The target is a barstar (barnase inhibitor) domain-containing protein from Cyanobacteriota.

Target sequence: MKIQFTKHGGKQDWMECIRDNGTSTRCPMPKQGILPHDFVHYVVEDTLKLKRGFYGILSIGVGFPNSAPPWDAGDFQLNDLSEALQAESFVECFQAEMWNGFESSENFWEILQIACSQRSVPTPDHITSDNLQQVRSRLRAYTEQWDALPIGETLTVVFNS

Starting nanobody, numbered sequentially: QVQLQESGGGLVQAGGSLRLSCTTSGRTFNILIISWFRQAPGEEREFVGAIIVIFGLAYYADSVKGRFTISRDNAKNTFYLQMNSLKTEDTAVYYCAANVRVGTGGYSEDYEYWGQGTQVTVSS

Folding the sequences together gives this model.
């Protein structure tokens, strides 16, 4: 699935997902002073191999209420939201670091456990500190690219489900 | 627990529009999915659509795609079903349902909490 992040001059940027079957869905991304929230989701989910998070759900045909009519995924079922809730918890933790000048939190795992516990999901046991450093490195690189991106221009990435 | 209350049902002409509301109360922070179901007399409950609360992502049954939209209010305690281009076949009692369990599917059997229903009647 292709994901297009388009920079705008107003208080919102835009994200569009283009599925392999040619269907698409799009939503606004409110500016938040750091890399847009849905862009942070991409970096986290792609780097940590979270296949059933925000973009995993979008890739199987679920869409935004205010976009083009949702593509039908046939007998689509959400059998388990654990990984989606874990992905949101990671995104919150990394966004907190980014708002704090990209300072790596010594308490990252403790903060993640609190966020996961509030959502009644376990902290993932297969994610390493090296994986977190990979996410941080990519968030920095994409922040530099995004900040340099002219208004009206688009960054395109690929999410492999 | 979680409590659900539907409102906004009524009589409408075919081709018209109607907006249903599902007001949530209680331990609403646990809600993972809000779904709409409908039931015509003598028939089983039929899935209409769902919203994944954390992401605001929605999906729909084939019979309502492009006509119905699920959304949430800014106070985040009320969910809406906007029904456009209504057909006589859309006549039913409409229910909202909540799923609060991790690892449950989108089937009606997986929903623990149900509203009382609101009647929608579409006349020709």
């Amino acid at each position: 699935m292709k994901i297009q992040f388009t920079k705008h001059g107003g208080k919102q940027d835009w994200m569009e997902c283009i599925r392999d079957n040619g269907t698409s869905t799009r939503c606004p991304m409110p500016k938040q002073g750091i890399l847009p929230h849905d862009f942070v989701h991409y970096v986290v989910e792609d780097t940590l191999k979270l296949k059933r998070g925000f973009y995993g759900i979008l890739s199987i045909g679920v869409g935004f209420p205010n976009s083009a009519p949702p593509w039908d995924a046939g007998d689509f079922q959400l059998n388990d939201l654990s990984e989606a809730l874990q992905a949101e918890s990671f995104v919150e933790c990394f966004q907190a670091e980014m708002w704090n000048g990209f300072e790596s939190s010594e308490n990252f795992w403790e903060i993640l456990q609190i966020a996961c516990s509030q959502r009644s999901v376990p902290t993932p046991d297969h994610i390493t500190s090296d994986n977190l450093q990979q996410v941080r490195s990519r968030l920095r690189a994409y922040t530099e690219q995004w900040d340099a991106l002219p208004i009206g221009e688009t960054l395109t990435v690929v999410f492999n489900s | 627990q979680v409590q659900l209350q539907e409102s906004g049902g009524g009589l409408v002409q075919a081709g018209g529009s109607l907006r249903l509301s599902c007001t949530t109360s209680g331990r609403t922070f646990n809600i993972l999915i809000i779904s709409w179901f409908r039931q015509a007399p003598g028939e089983e409950r039929e899935f209409v659509g769902a919203i994944i609360v954390i992401f605001g992502l929605a999906y729909y049954a084939d019979s309502v795609k492009g006509r119905f939209t699920i959304s949430r209010d800014n106070a985040k305690n009320t969910f809406y079903l906007q029904m456009n281009s209504l057909k006589t076949e859309d006549t039913a009692v409409y229910y909202c349902a909540a799923n609060v369990r991790v690892g449950t599917g989108g089937y009606s059997e997986d929903y623990e909490y149900w509203g009382q229903g609101t009647q929608v009647t579409v006349s020709s």

All structures and outcomes here are computed predictions, with no experimental confirmation.

## Design 1

Problem: The binder's Leu57, in CDR2, nestles among target residues Phe54, Ile57, Leu58, Val62, Gly63 and Phe64. Is L57K likely to hurt the interaction?

Solution: Yes, it is predicted to hurt badly, and the binder cannot be placed reliably. Burying a charge in this hydrophobic patch is probably costly. The starting nanobody remains the template, the best design so far.

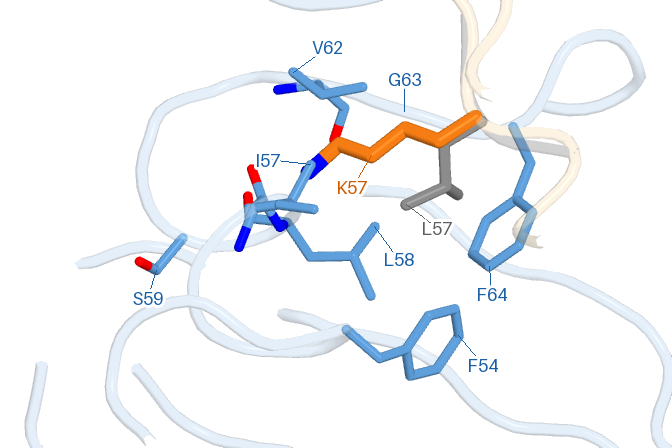
L57K overlaid on the template's pose near target Phe54, Leu58 and Phe64, with the old side chain gray, the new one orange and target residues blue. These views use one predicted model apiece and draw its polar contacts as dashes; only those that persist from model to model count as bonds in the text.

## Design 2

Problem: The binder's Ile54, in CDR2, contacts target Glu88. In CDR3, Gly105 grazes target Leu78 and Asn79, and Gly106 grazes Gln77. Would I54L, G105R and G106K make a stronger or weaker candidate?

Solution: Neither; predicted binding is about equal, so the template stays. Leu54 keeps the Glu88 contact, Arg105 meets target Asn79, and Lys106 brushes Ala73. The new charges apparently find no acidic partner.

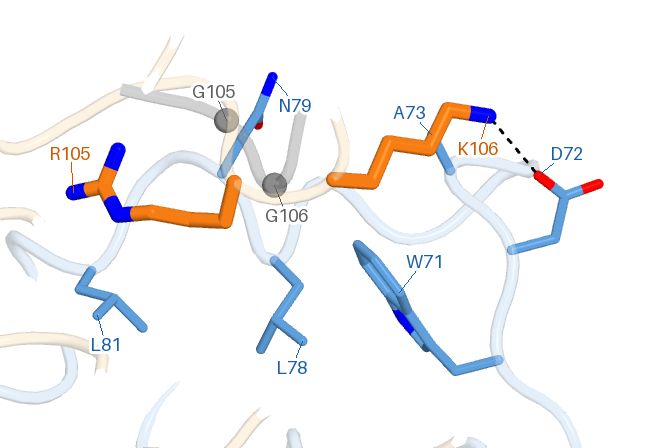
G105R and G106K near target Ala73 and Asn79, with the template overlaid on the new pose.

## Design 3

Problem: The binder's Phe55, in CDR2, lies against target His41, Gly53, Phe54, Ile57 and Ala84. Does F55H improve recognition?

Solution: No, predicted recognition worsens, and the edit is dropped. No dependable pose emerges, but a smaller, more polar ring plausibly suits this largely nonpolar pocket less well.

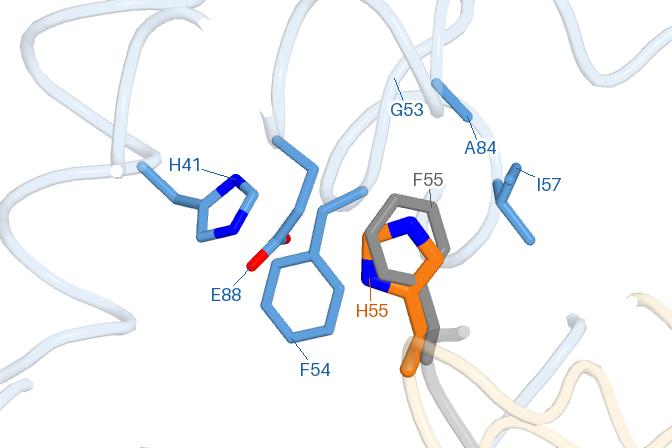
F55H with target His41, Phe54, Ile57 and Ala84.

## Design 4

Problem: In the binder's CDR3, Val102 touches target Ser82 and Val121, while Thr104 shares a backbone hydrogen bond with target Asn79. Are V102T and T104V together enhancing, neutral or detrimental for affinity?

Solution: Enhancing, by prediction, and both enter the template. Thr102 hydrogen-bonds to target Asp80 and rests against Leu81, also bonding to it backbone to backbone. Val104 contacts target Leu78, Asn79 and Leu81, while binder Ile52 loses Leu78. Polar and nonpolar groups seem better matched to this target loop, though neither edit can be credited alone.

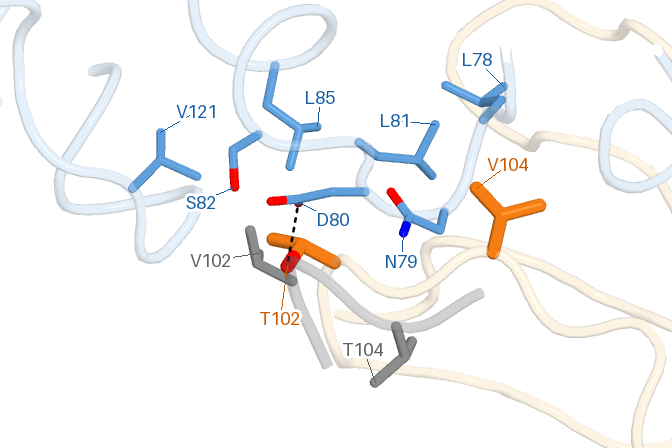
V102T and T104V with target Leu78, Asn79, Asp80 and Leu81.

## Design 5

Problem: In CDR2, binder Phe55 fills its pocket, Leu57 covers its hydrophobic patch, and Ala58 skims target Val62, Gly63 and Ser67. What binding outcome is expected from F55V, L57W and A58S?

Solution: Likely much impaired, with no trustworthy pose, so the template stands. Valine may underfill the pocket while tryptophan crowds the patch, but the effects cannot be separated.

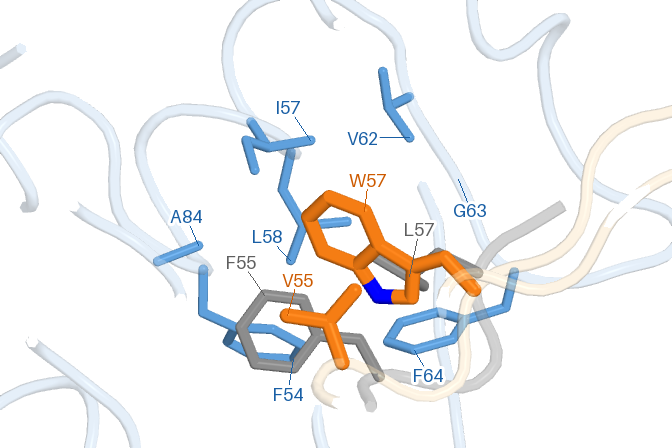
L57W and F55V with target Phe54, Ile57, Phe64 and Ala84.

## Design 6

Problem: The binder's Gly105 now lightly touches target Trp71. Is G105V likely to hurt the interaction?

Solution: Yes, it is predicted to hurt, and glycine stays. Val105 reaches target Leu78, but binder Thr102 loses its backbone hydrogen bond with Leu81. Since arginine is tolerated here in Design 2, on an earlier template, the trouble may be valine's branching near the backbone.

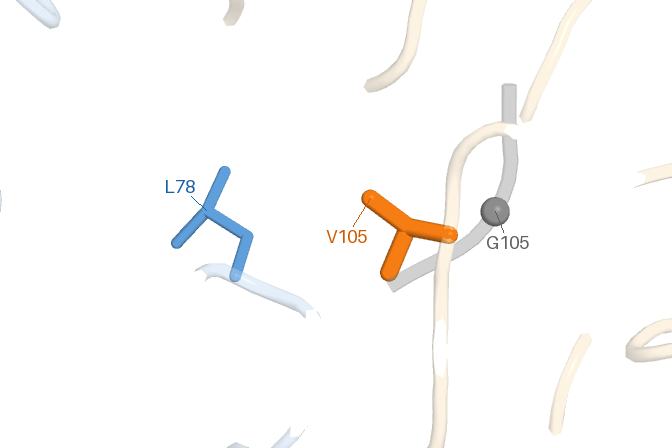
G105V with target Leu78.

## Design 7

Problem: The binder's Ile54 leans on target Leu85, and Leu57 on target Phe54, Leu58, Val62 and Phe64. Would I54K with L57V be a stronger or weaker candidate?

Solution: Far weaker, the prediction suggests, and neither edit is kept. The pose is uncertain. Valine may be too short to span the patch, and lysine may sit poorly beside Leu85.

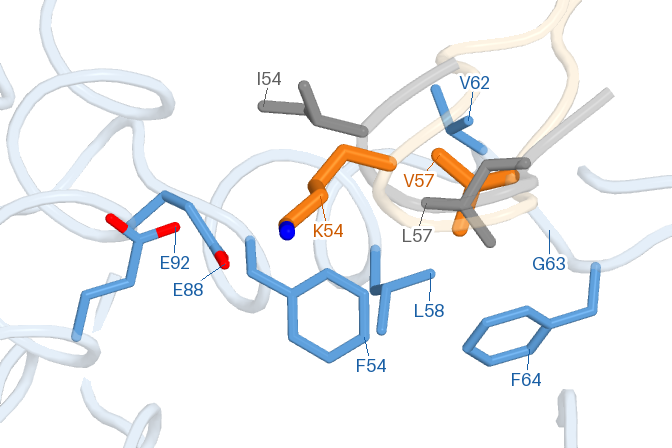
L57V and I54K with target Phe54, Leu58, Phe64 and Glu88.

## Design 8

Problem: The binder's Gly56, in CDR2, grazes target Phe64. In CDR3, Arg101 has no lasting contact and Gly106 brushes target Trp71. Do G56N, R101N and G106R improve recognition?

Solution: Yes, predicted recognition improves, and all three join the template. Asn56 meets target Pro65, Arg106 lies against Trp71, and Asn101 stays free. Binder Leu57 adds target Gly63, while framework Lys65 touches Trp71 and hydrogen-bonds to its backbone. Broader coverage of this target loop may explain the shared gain.

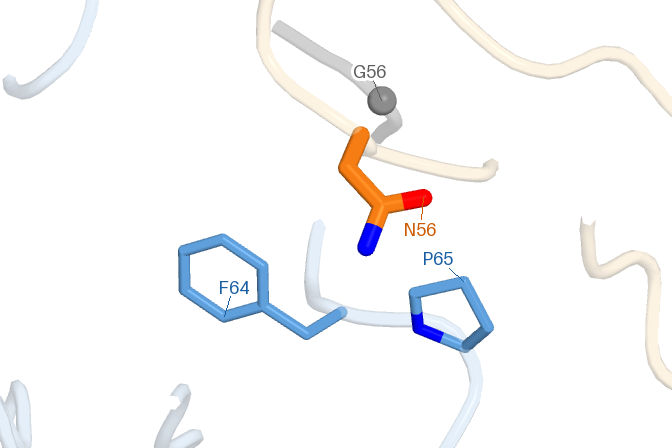
G56N with target Phe64 and Pro65.

## Design 9

Problem: The binder's Ile54 only skims target Leu85, while Phe55 contacts target His41, Phe54, Ile57 and Ala84. Are I54L and F55Y together enhancing, neutral or detrimental?

Solution: Detrimental to predicted affinity, so both are dropped. Leu54 touches target Glu88, and Tyr55 keeps the pocket contacts, adding a hydrogen bond to Ala84's backbone. Binder Tyr59 gains target Phe76, but Val104 loses Leu78. The new bond may not repay burying a hydroxyl, although tyrosine is not tested alone.

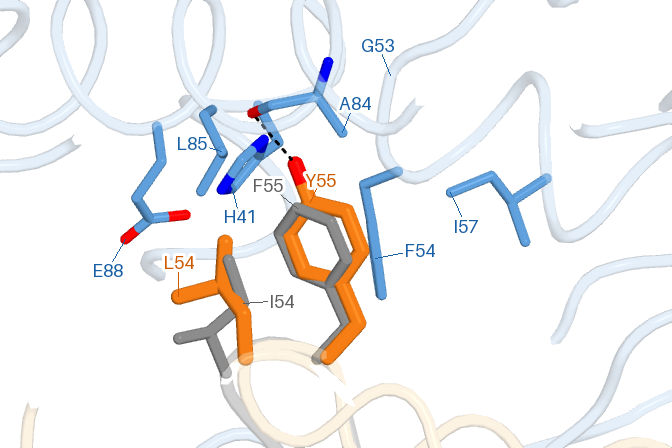
F55Y and I54L with target His41, Phe54, Ala84 and Glu88.

## Design 10

Problem: The binder's Gly103, in CDR3, makes glancing contact with target Asn79. What binding outcome is expected from G103R?

Solution: Likely improved, and the edit enters the template. Arg103 still only grazes Asn79. Binder Thr102 regains close contact with target Leu81, while Tyr59 loses its contact with target Trp71 and Lys65 its hydrogen bond there. These shifts do not clearly explain the gain.

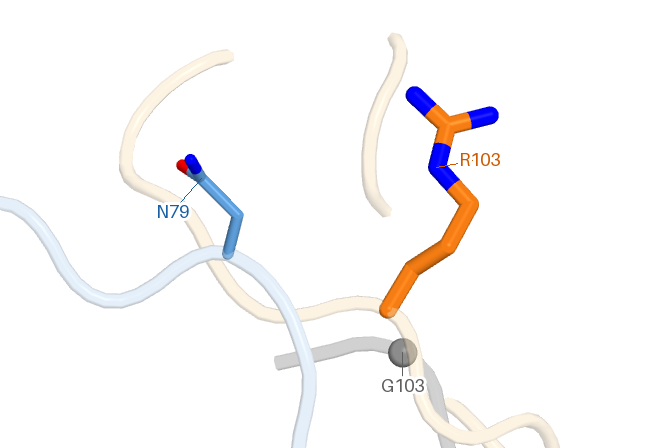
G103R with target Asn79.

## Design 11

Problem: The binder's Asn30, in CDR1, has no persistent target contact. Is N30S likely to hurt the interaction?

Solution: No, the predicted interaction stays about the same, and the template is unchanged. Ser30 also finds no partner, which probably explains the tolerance, although binder Leu57 loses touch with target Val62.

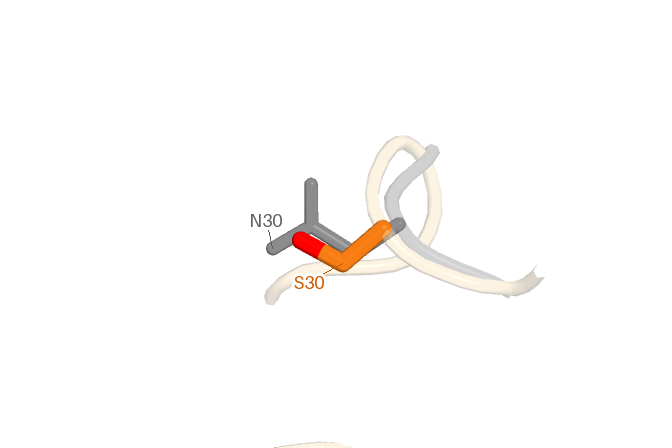
N30S, with no target residue near enough to draw.

## Design 12

Problem: The binder's Phe55 and Leu57 occupy their hydrophobic sites, and Thr102 hydrogen-bonds to target Asp80 and Leu81. Would F55M, L57F and T102G make a stronger or weaker candidate?

Solution: Much weaker, by prediction, with no reliable placement, so none is kept. The CDR2 replacements remain hydrophobic, hinting that shape matters too, but glycine also removes threonine's hydroxyl and may loosen CDR3.

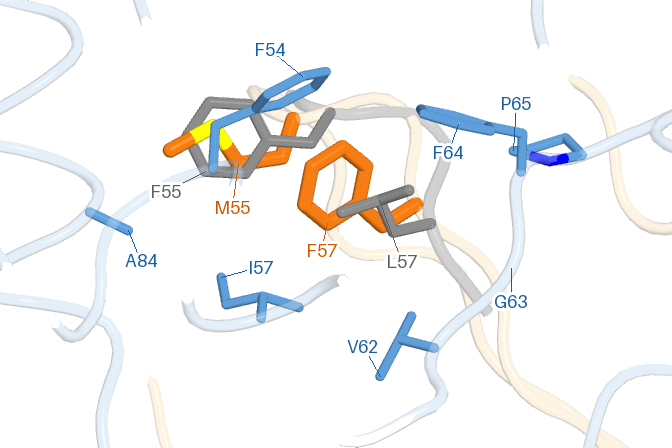
L57F and F55M with target Phe54, Ile57, Phe64 and Ala84.

## Design 13

Problem: The binder's Glu109, in CDR3, makes no consistent target contact. Does E109K improve recognition?

Solution: No; predicted recognition is essentially unaffected, and the template keeps glutamate. Lys109 likewise engages nothing, so the charge reversal is probably too remote to matter.

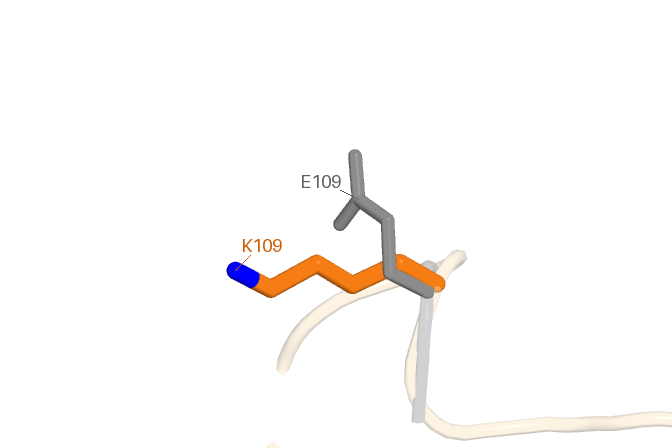
E109K, with no target residue within drawing range.

## Design 14

Problem: The binder's Ile52, in CDR2, touches target Ile57 and Leu81. Leu57 covers its patch, and Thr102 bonds to target Asp80 and Leu81. Are I52Y, L57N and T102F together enhancing, neutral or detrimental?

Solution: Strongly detrimental to predicted affinity, and the template stands. Without a credible pose, the causes are tentative: asparagine brings polarity into a greasy patch, and the aromatic rings may crowd Leu81.

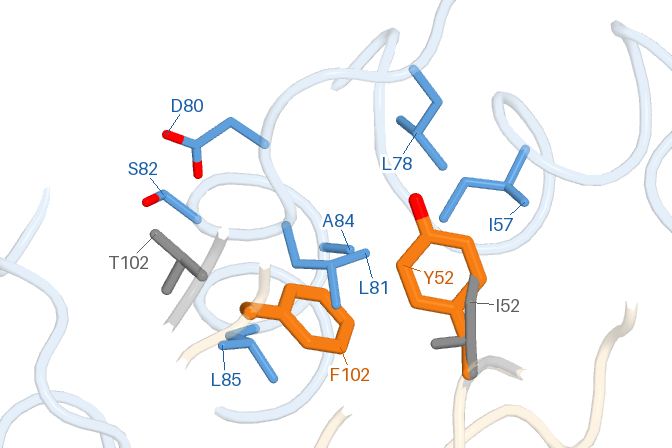
T102F and I52Y overlaid on the template's pose near target Ile57, Asp80 and Leu81.

## Design 15

Problem: The binder's Phe55 and Leu57 both press against target Phe54 and Ile57 from their adjoining sites. What binding outcome is expected from F55G with L57Q?

Solution: Likely severely impaired, so neither is adopted. No convincing pose forms. Removing the ring and making its neighbor polar probably dismantles the interface's hydrophobic core.

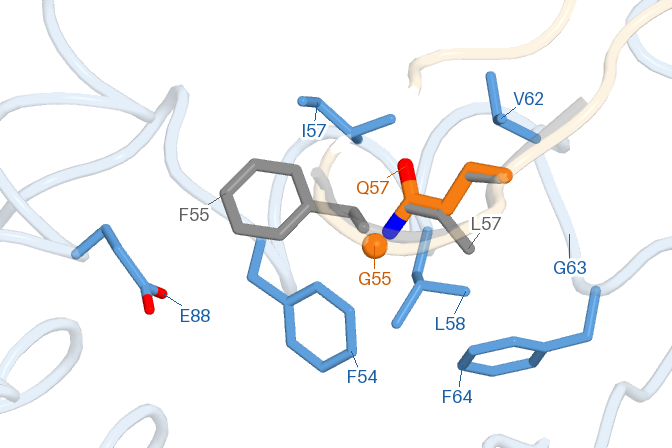
L57Q and F55G overlaid on the template's pose near target Phe54, Ile57 and Phe64.

## Design 16

Problem: The binder's Ile33, in CDR1, rests on target Leu81. Is I33Y likely to hurt the interaction?

Solution: Yes, the predicted damage is large, and isoleucine stays. Tyr33 scarcely reaches Leu81, although binder Ile52 regains target Leu78. The long, flat side chain probably cannot reproduce isoleucine's compact fit.

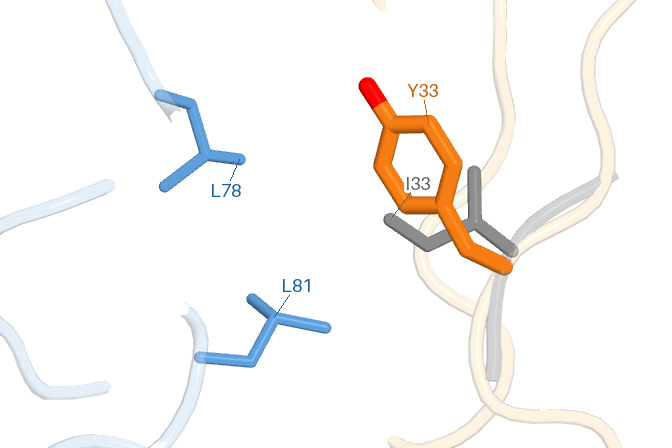
I33Y with target Leu78 and Leu81.

## What the target wants

Design 10 is the best overall, carrying G56N, R101N, V102T, G103R, T104V and G106R. It is predicted to bind far better than the starting nanobody, with a confidently modelled interface.

Final sequence: QVQLQESGGGLVQAGGSLRLSCTTSGRTFNILIISWFRQAPGEEREFVGAIIVIFNLAYYADSVKGRFTISRDNAKNTFYLQMNSLKTEDTAVYYCAANVNTRVGRYSEDYEYWGQGTQVTVSS

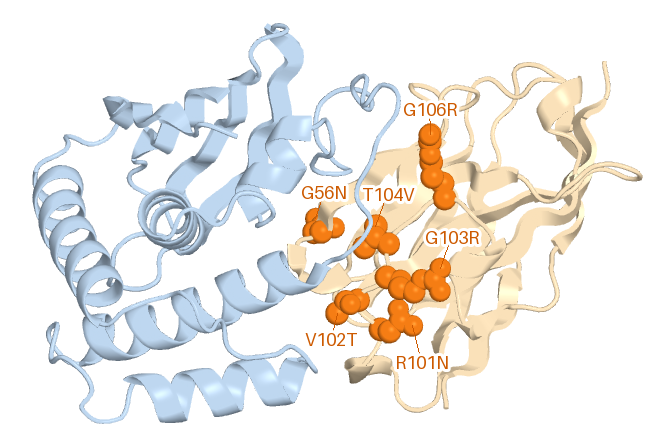
The final complex, with the target pale blue, the binder pale orange and side chains that differ from the start as orange spheres.

The predictions favor a hydrophobic CDR2 core: phenylalanine at binder position 55 and leucine at 57, both against target Phe54 and Ile57. Every design replacing either fares worse, though only F55H and L57K isolate them. The binder's aliphatic Ile33 and Ile52 support this core at target Leu81.

In CDR3, the favored pairing is a small hydrogen-bonding residue at 102, facing target Asp80, and a compact nonpolar one at 104, against Leu78 and Leu81. At the rim, binder Asn56 meets target Pro65, and Arg106 forms a salt bridge with target Asp75 in the final model. Arginine is also favored at 103, for unclear reasons.

The predictions argue against charge, added polarity or altered shape at binder positions 55 and 57, tyrosine at 33 and valine at 105. The edits at 30 and 109, outside the contact surface, make little difference.